# A minibinder against a MafI family immunity protein

A tryptophan sits among the helices that form this site on a MafI family immunity protein from the Telluria group, sharing the surface with a phenylalanine, a histidine and several acidic side chains. All structures and binding outcomes given here are computed, not measured.

Target sequence: MLLEKAQDLLSPEVFQEHEITLTQMADFIEHNELGLAFVWLKSIAEESQWDSVELLNTLLLAAENMNRTDDGNALRQRLRELA

Starting binder, 94 residues: MTKKELKRKILRLLRELVYKLYKIMRGSGDIDSELFDDFADLLDEVKKDLEKGVKDLSEKWKEVVKKEPIKEIREIIEETIKKIVELVKESQSQ

The predicted pose of the binder on its target:
């Protein structure tokens, strides 16, 4: 699952800093609220790991699979800024 | 407090509100997907334009609170709005 792959790309420090948000994300996934799970994970990346190309590419793939066009556009723009 | 820090605190309060409402609505079996689409739009507005996003959020939630029969939901929304207003006031006194 792309969201779980993206979660695994969080550094240990970021994972620990956002433990509450990640617990809520797991609850969303358990109950098939994948849109909310994506929004929560993207917010963690935006706050704490917005320079990770591998994480951002994985989030972009997730956004595309979920037809989240606005999120995909924002992620592509950020990836261009990092190139 | 910087504008970046204020925005981050406001977004965290809004995510907390969304999660609390999700828990209540999941328990009742009455999930309203239109409401969560509105949440996503309001979060995006706050990210893009803090003052406009906070204003639109305040106006939207006053309407929701007026029509919401469940007291717990009304109280959670009202409490979150108060915290956001207080944060904005604190940032302006700096």
């Amino acid at each position: 699952m792309l969201l779980e792959k993206a979660q695994d790309l969080l550094s240990p420090e970021v994972f620990q800093e956002h433990e509450i948000t990640l617990t809520q994300m797991a609850d969303f996934i358990e109950h098939n609220e994948l849109g909310l799970a994506f929004v929560w994970l993207k917010s963690i990346a935006e706050e704490s790991q917005w320079d990770s190309v591998e994480l951002l590419n994985t989030l972009l793939l997730a956004a595309e699979n979920m037809n989240r066009t606005d999120d995909g556009n924002a992620l592509r723009q950020r990836l261009r800024e990092l190139a | 407090m910087t504008k970046k820090e204020l925005k981050r605190k406001i977004l965290r309060l809004l995510r907390e509100l969304v999660y609390k409402l999700y828990k209540i609505m999941r328990g009742s079996g009455d999930i309203d997907s239109e409401l969560f689409d509105d949440f996503a739009d309001l979060l995006d507005e706050v990210k893009k334009d803090l003052e406009k996003g906070v204003k639109d959020l305040s106006e939207k939630w006053k309407e929701v609170v007026k029509k919401e029969p469940i007291k717990e939901i009304r109280e959670i929304i009202e409490e979150t709005i108060k915290k956001i207003v207080e944060l904005v006031k604190e940032s302006q006194s700096q």

The starting binder works mainly through helix 1. Its Arg15 and Val18 lie against target Trp40, Tyr19 and Tyr22 meet target Phe28, and basic side chains pair with target Asp27 and Glu47. Each variant is made from the parent, the best design at that point, and compared with it. Residues belong to the binder unless marked as the target's.

## The helix 1 face over target Trp40 and Phe28

Carrying R12F, the modelled complex appears more stable than the starting one, and this variant becomes the parent. Arg12 forms a salt bridge with target Glu47, whereas Phe12 rests on target Ile20. The binder shifts, letting Arg8 pair with target Glu17 and Glu16 hydrogen-bond to target Gln24. The gain may come from the nonpolar contact, the new placement, or both.

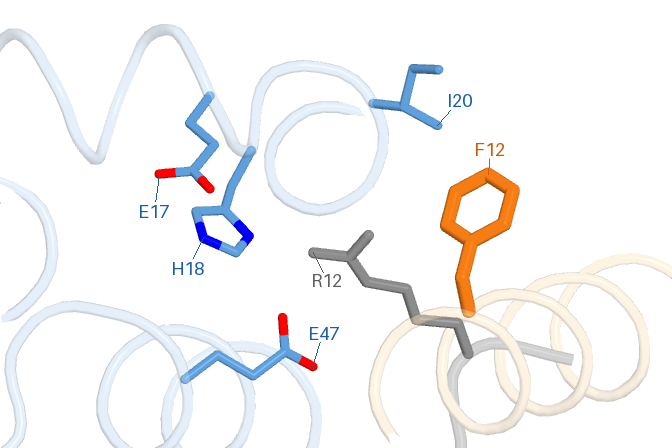
R12F with target Glu17, His18, Ile20 and Glu47, showing the old side chain in gray, the new one in orange and target residues in blue. These views use one predicted model apiece and draw its polar contacts as dashes; the text follows the consensus of the predictions, so the two can differ.

Y19L/L43I is predicted to hurt binding. Leu19 still touches target Gln24 and Phe28 and reaches target Trp40, but it lacks the tyrosine's hydrogen bond to target Asp27. On helix 2, Ile43 settles against target Val39 and Trp40. The binder moves, separating Arg15 from target Glu47 and Phe12 from target Ile20. The added packing apparently cannot cover these losses.

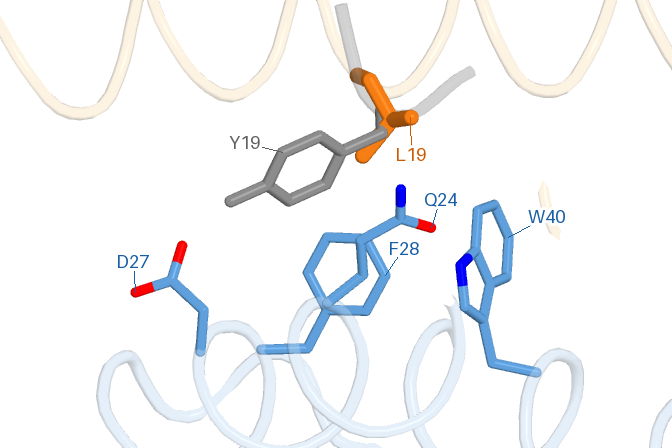
Y19L with target Gln24, Asp27, Phe28 and Trp40.

As a result of R15S, predicted affinity falls sharply. Arg15 does two jobs, lying along target Thr21 and Trp40 while pairing its charge with target Glu47. Short, neutral serine keeps only the tryptophan contact, and the binder shifts, losing the contacts that arrived with R12F. This suggests that the arginine holds helix 1 in position.

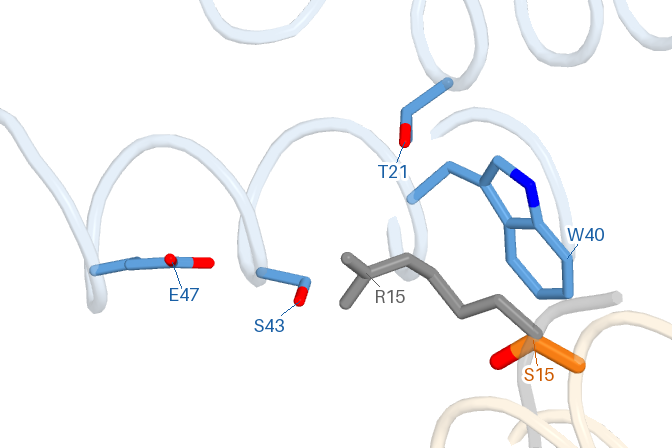
R15S with target Thr21, Trp40, Ser43 and Glu47.

For V18I/G27A, the computed consequence is a gain in binding, and both changes are carried forward. Ile18 stays on target Trp40 with one more carbon than valine, and Phe36 of helix 2 now meets target Leu36. Position 27 has no lasting contact before or after, though alanine generally favors a helix more than glycine does. Either a fuller fit or a steadier helix could be responsible.

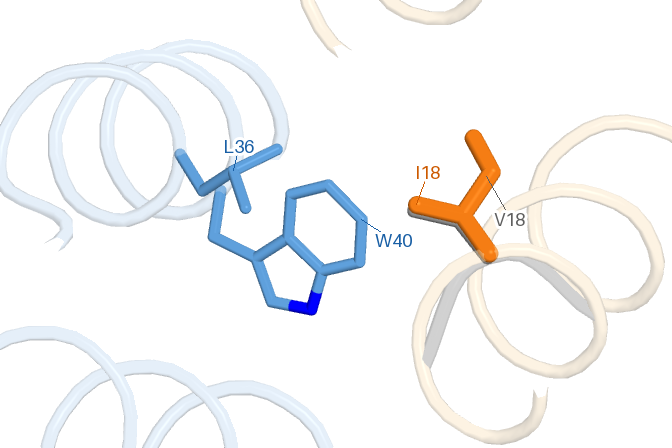
V18I with target Leu36 and Trp40.

With R15I/Y22L in place, the binder is predicted to fall far short of the parent. In the parent, Arg15 spans target Trp40, Ser43 and Glu47, while Tyr22 lies against target Phe28 and Glu33. The variant cannot be placed reliably on the target, so its contacts are unknown. Losing a charge and an aromatic ring together is a plausible cause.

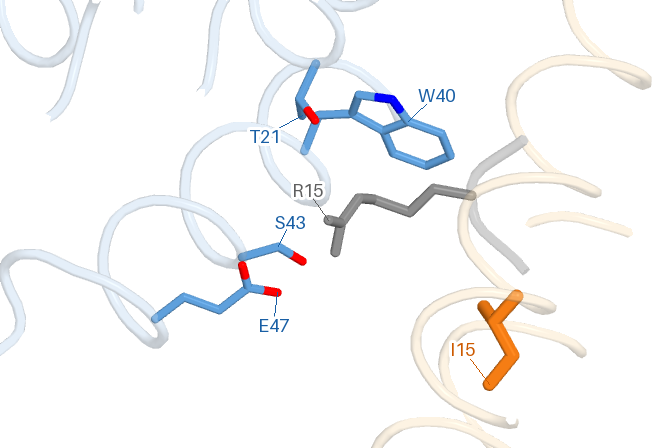
R15I, laid onto the parent's pose, with target Thr21, Trp40, Ser43 and Glu47.

Carrying R15N/R26M, the modelled complex appears much less stable than the parent's. Asn15 touches target Trp40 but makes no salt bridge to target Glu47. Met26 remains against target His31, without the arginine's hydrogen bond to that ring or its salt bridge to target Asp27. Lys23 takes up the aspartate, which seems poor compensation for removing two positive charges opposite an acidic surface.

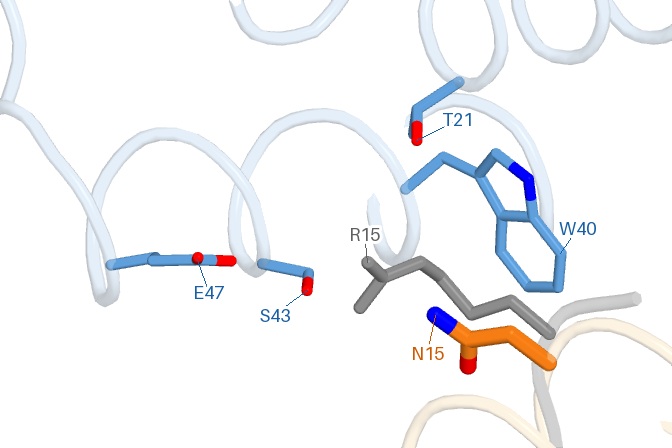
R15N with target Thr21, Trp40, Ser43 and Glu47.

Y22W/P69G is predicted to help binding, and this variant becomes the parent. Trp22 keeps the tyrosine's contacts with target Phe28 and Glu33 and extends to target Asp27 and His31, although Arg26 loses its salt bridge to that aspartate. Position 69 lies in a loop and makes no consistent contact as either residue. The broader ring is the likelier explanation, but the two changes are not tested apart.

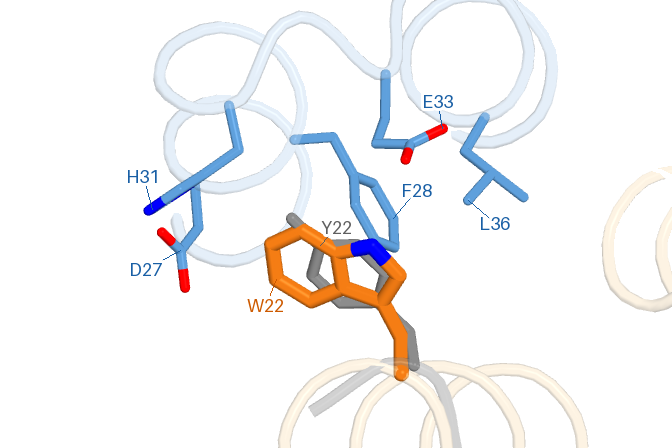
Y22W with target Asp27, Phe28, His31, Glu33 and Leu36.

## The acidic edge at target Glu46 and Glu47

As a result of L11K/S58L, predicted affinity decreases. Leu11 has no regular partner on the target, whereas Lys11 forms a salt bridge with target Glu46. Position 58, on helix 3, stays out of the interface. Meanwhile Phe12 leaves target Ile20 and Lys47 loses its hydrogen bond to target Ser43, so the new charge pair may come at the expense of existing contacts.

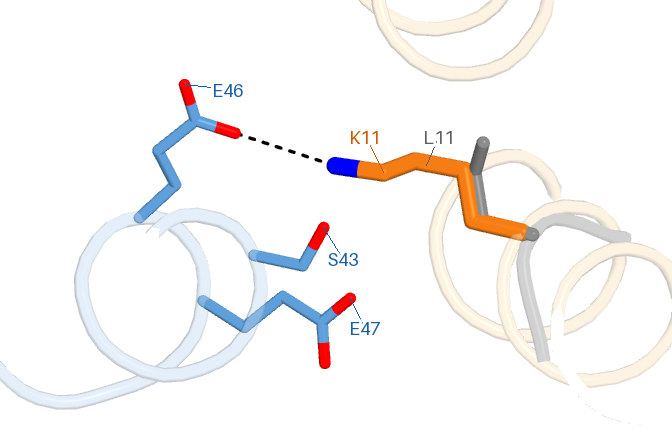
L11K with target Ser43, Glu46 and Glu47.

For L11K/K47F, the computed consequence is a loss of binding. Lys11 now hydrogen-bonds to target Ser43 and pairs with target Glu46 and Glu47. On helix 2, Phe47 merely leans on target Glu46, giving up the salt bridge and hydrogen bond of Lys47. One lysine largely takes over the other's partners, and a nonpolar ring is left beside a carboxylate, probably a poor trade.

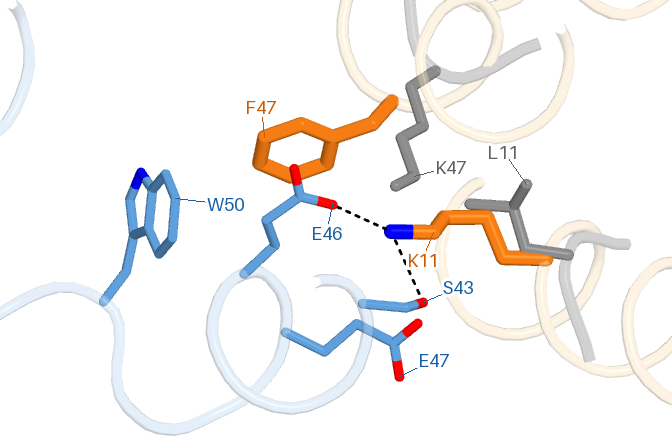
L11K/K47F with target Ser43, Glu46, Glu47 and Trp50.

With L11K/S33H in place, the binder is expected to underperform the parent. Both positions gain a partner: Lys11 pairs with target Glu46, and His33 on helix 2 hydrogen-bonds to target Glu33. Lys47 again lets go of target Ser43. Exposed polar contacts compete with water, which may be why adding them does not pay here.

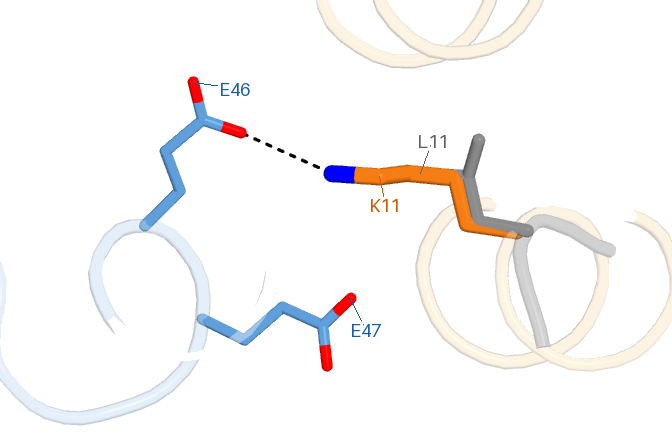
L11K with target Glu46 and Glu47.

## The aromatic center and the rim at target His31

Carrying R15W/R26Q, the modelled complex appears far less stable than the parent's. Trp15 spreads over target Thr21, Gln24, Met25, Phe28, Leu36 and Trp40, but the salt bridge to target Glu47 is gone. Ile18 also loses target Trp40, and Phe12 loses target Ile20. Gln26 preserves the arginine's contacts with target His31. The bulky ring seems to win its contacts by displacing its neighbors.

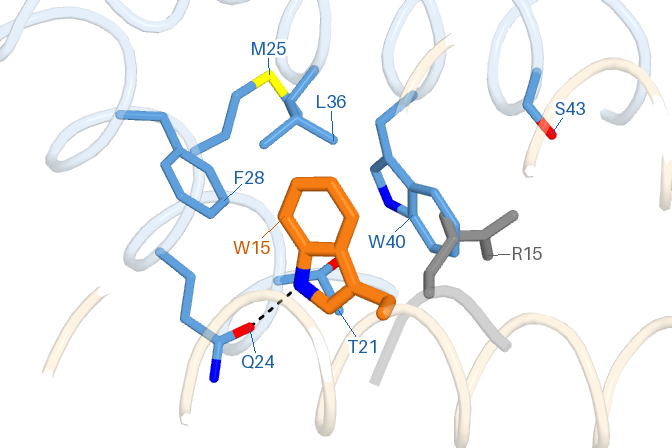
R15W with target Thr21, Gln24, Met25, Phe28, Leu36, Trp40 and Ser43.

R26Q alone is predicted neither to help nor to hurt binding appreciably, and the parent keeps Arg26. Glutamine lies against target His31 and hydrogen-bonds to it as arginine does, while Lys23 pairs with target Asp27. A charge at position 26 thus appears dispensable, which points to R15W as the main problem in the previous variant.

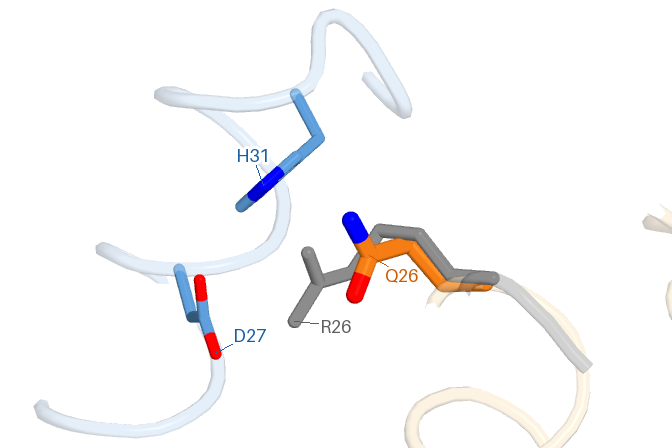
R26Q with target Asp27 and His31.

As a result of R8K/R15P, predicted affinity drops steeply. Arg8 hydrogen-bonds to the backbone of target Glu47, but Lys8 finds no lasting partner. Pro15 touches only target Trp40, so both positions lose their hold on the glutamate. Proline also lacks the backbone hydrogen that a helix needs and may distort helix 1.

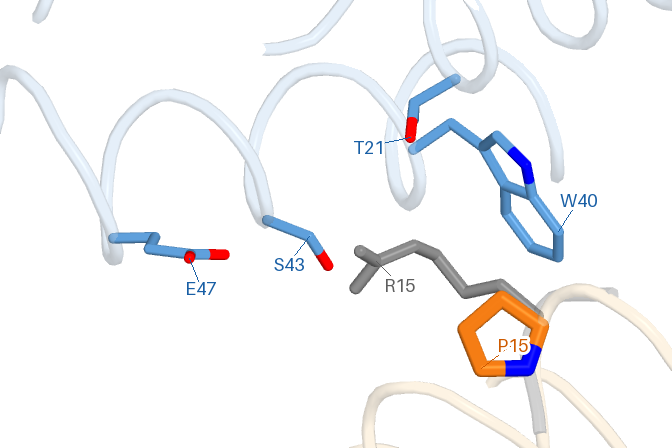
R15P with target Thr21, Trp40, Ser43 and Glu47.

For F12I/R26V, the computed consequence is weaker binding. Ile12 does not maintain the phenylalanine's contact with target Ile20, and Val26 only grazes target His31, with no hydrogen bond. Both replacements are shorter and branch close to the backbone, so each may lack the reach its position requires.

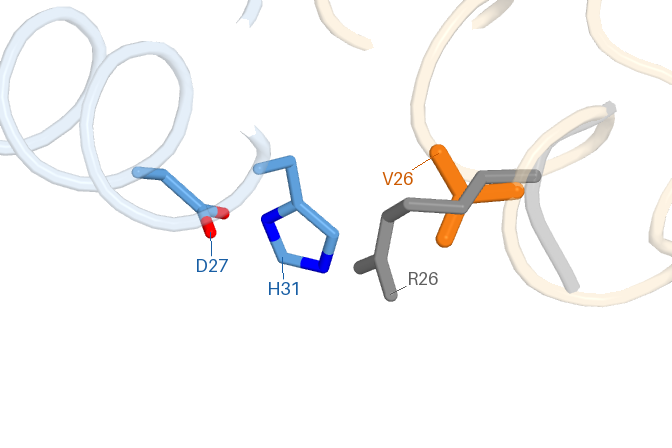
R26V with target Asp27 and His31.

With I18F/R26H in place, the binder is predicted to do much worse than the parent. Phe18 reaches past target Trp40 to target Phe28 and Leu36, but on helix 2, Phe36 loses target Leu36 and Leu43 loses target Trp40. His26 touches target His31 without hydrogen-bonding to it. The larger residue at 18 may crowd out helix 2, though its effect cannot be separated from that of R26H.

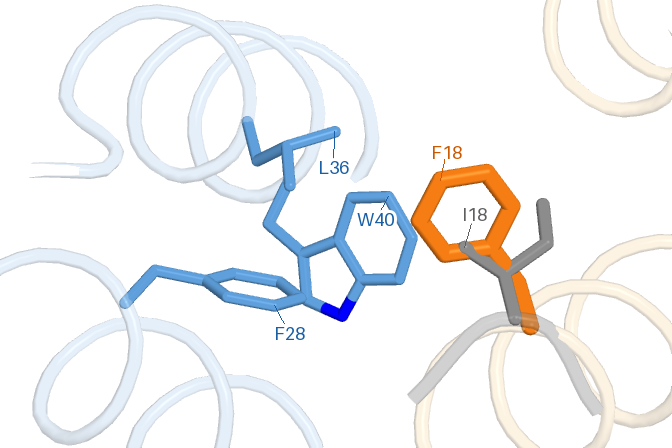
I18F with target Phe28, Leu36 and Trp40.

Carrying F12L/W22R, the modelled complex appears far less stable. Leu12 leaves target Ile20 and just brushes target Thr21. Arg22 keeps target Phe28, reaches target Leu36 and pairs with target Glu33, but no longer covers target Asp27 and His31. Tyr19 also loses its hydrogen bond to target Asp27. Even with new salt bridges from Arg26, charge pairing seems unable to replace the two aromatic rings.

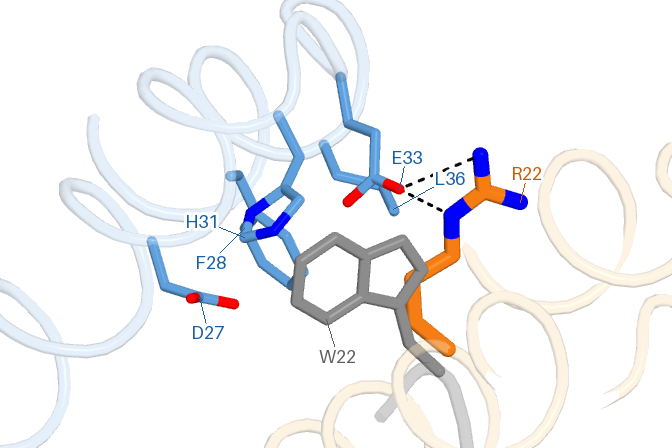
W22R with target Asp27, Phe28, His31, Glu33 and Leu36.

## Helices 1 and 2 around target Ser43

R26K/L43F is predicted to hurt binding. Lys26 stays against target His31 but lacks the hydrogen bond. Leu43 rests on target Trp40, whereas Phe43 lies on target Val39 and Ser43. That serine now hydrogen-bonds to Arg15 instead of Lys47. The cost could lie at the histidine, in thinner packing around the tryptophan, or in both.

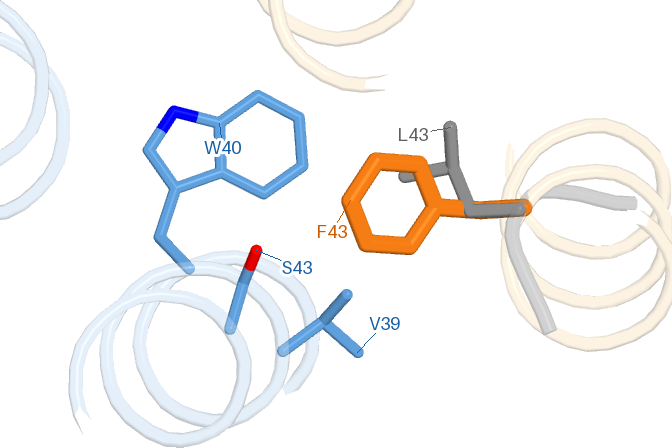
L43F with target Val39, Trp40 and Ser43.

As a result of L11K alone, predicted affinity decreases. Lys11 gains its salt bridge with target Glu46 and Asp44 gains one with target Lys42, while Phe12 parts from target Ile20 and Lys47 loses its hydrogen bond to target Ser43. That bond is missing from every variant containing L11K, making it a candidate cause. Leucine may also support the binder's own fold, which these contacts would not reveal.

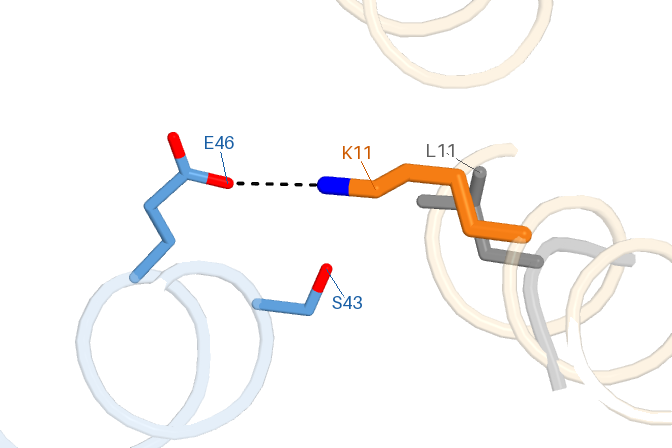
L11K with target Ser43 and Glu46.

## The whole interface

The best design is the parent established by Y22W/P69G, carrying R12F/V18I/Y22W/G27A/P69G in all. It is predicted to bind far better than the starting design, and its interface is modelled with confidence.

Final sequence: MTKKELKRKILFLLRELIYKLWKIMRASGDIDSELFDDFADLLDEVKKDLEKGVKDLSEKWKEVVKKEGIKEIREIIEETIKKIVELVKESQSQ

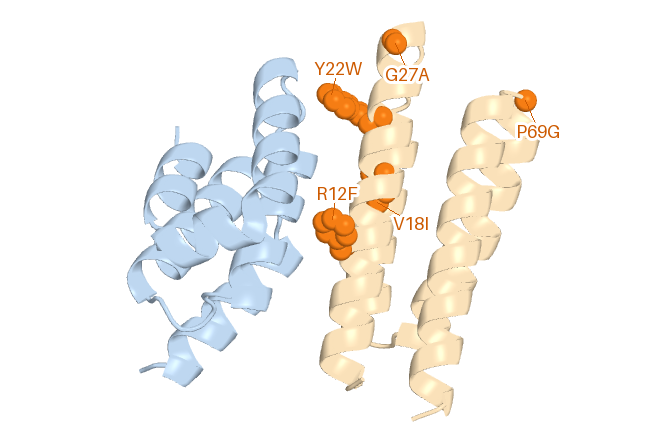
The final complex, with the target in pale blue, the binder in pale orange and side chains that differ from the start as orange spheres.

The predictions most clearly favor arginine at position 15, where one side chain both covers target Trp40 and pairs with target Glu47. Every variant that replaces it fares far worse. Along the same helix they favor phenylalanine at 12 against target Ile20 and, on the evidence of paired changes, isoleucine at 18 on target Trp40, tyrosine at 19 bonding to target Asp27, and tryptophan at 22 across target Phe28 and His31. Position 26 accepts arginine or glutamine, both of which hydrogen-bond to target His31.

On helix 2, the favored arrangement keeps Phe36 on target Leu36, Leu43 on target Trp40, and Lys47 with target Ser43 and Glu46. The predictions argue against lysine at 11 and, from paired changes, against aromatic rings at 15, 18, 43 or 47 and smaller aliphatic residues at 12. On this surface, an added salt bridge or a larger ring tends not to improve predicted binding when neighboring residues lose their packing or hydrogen bonds.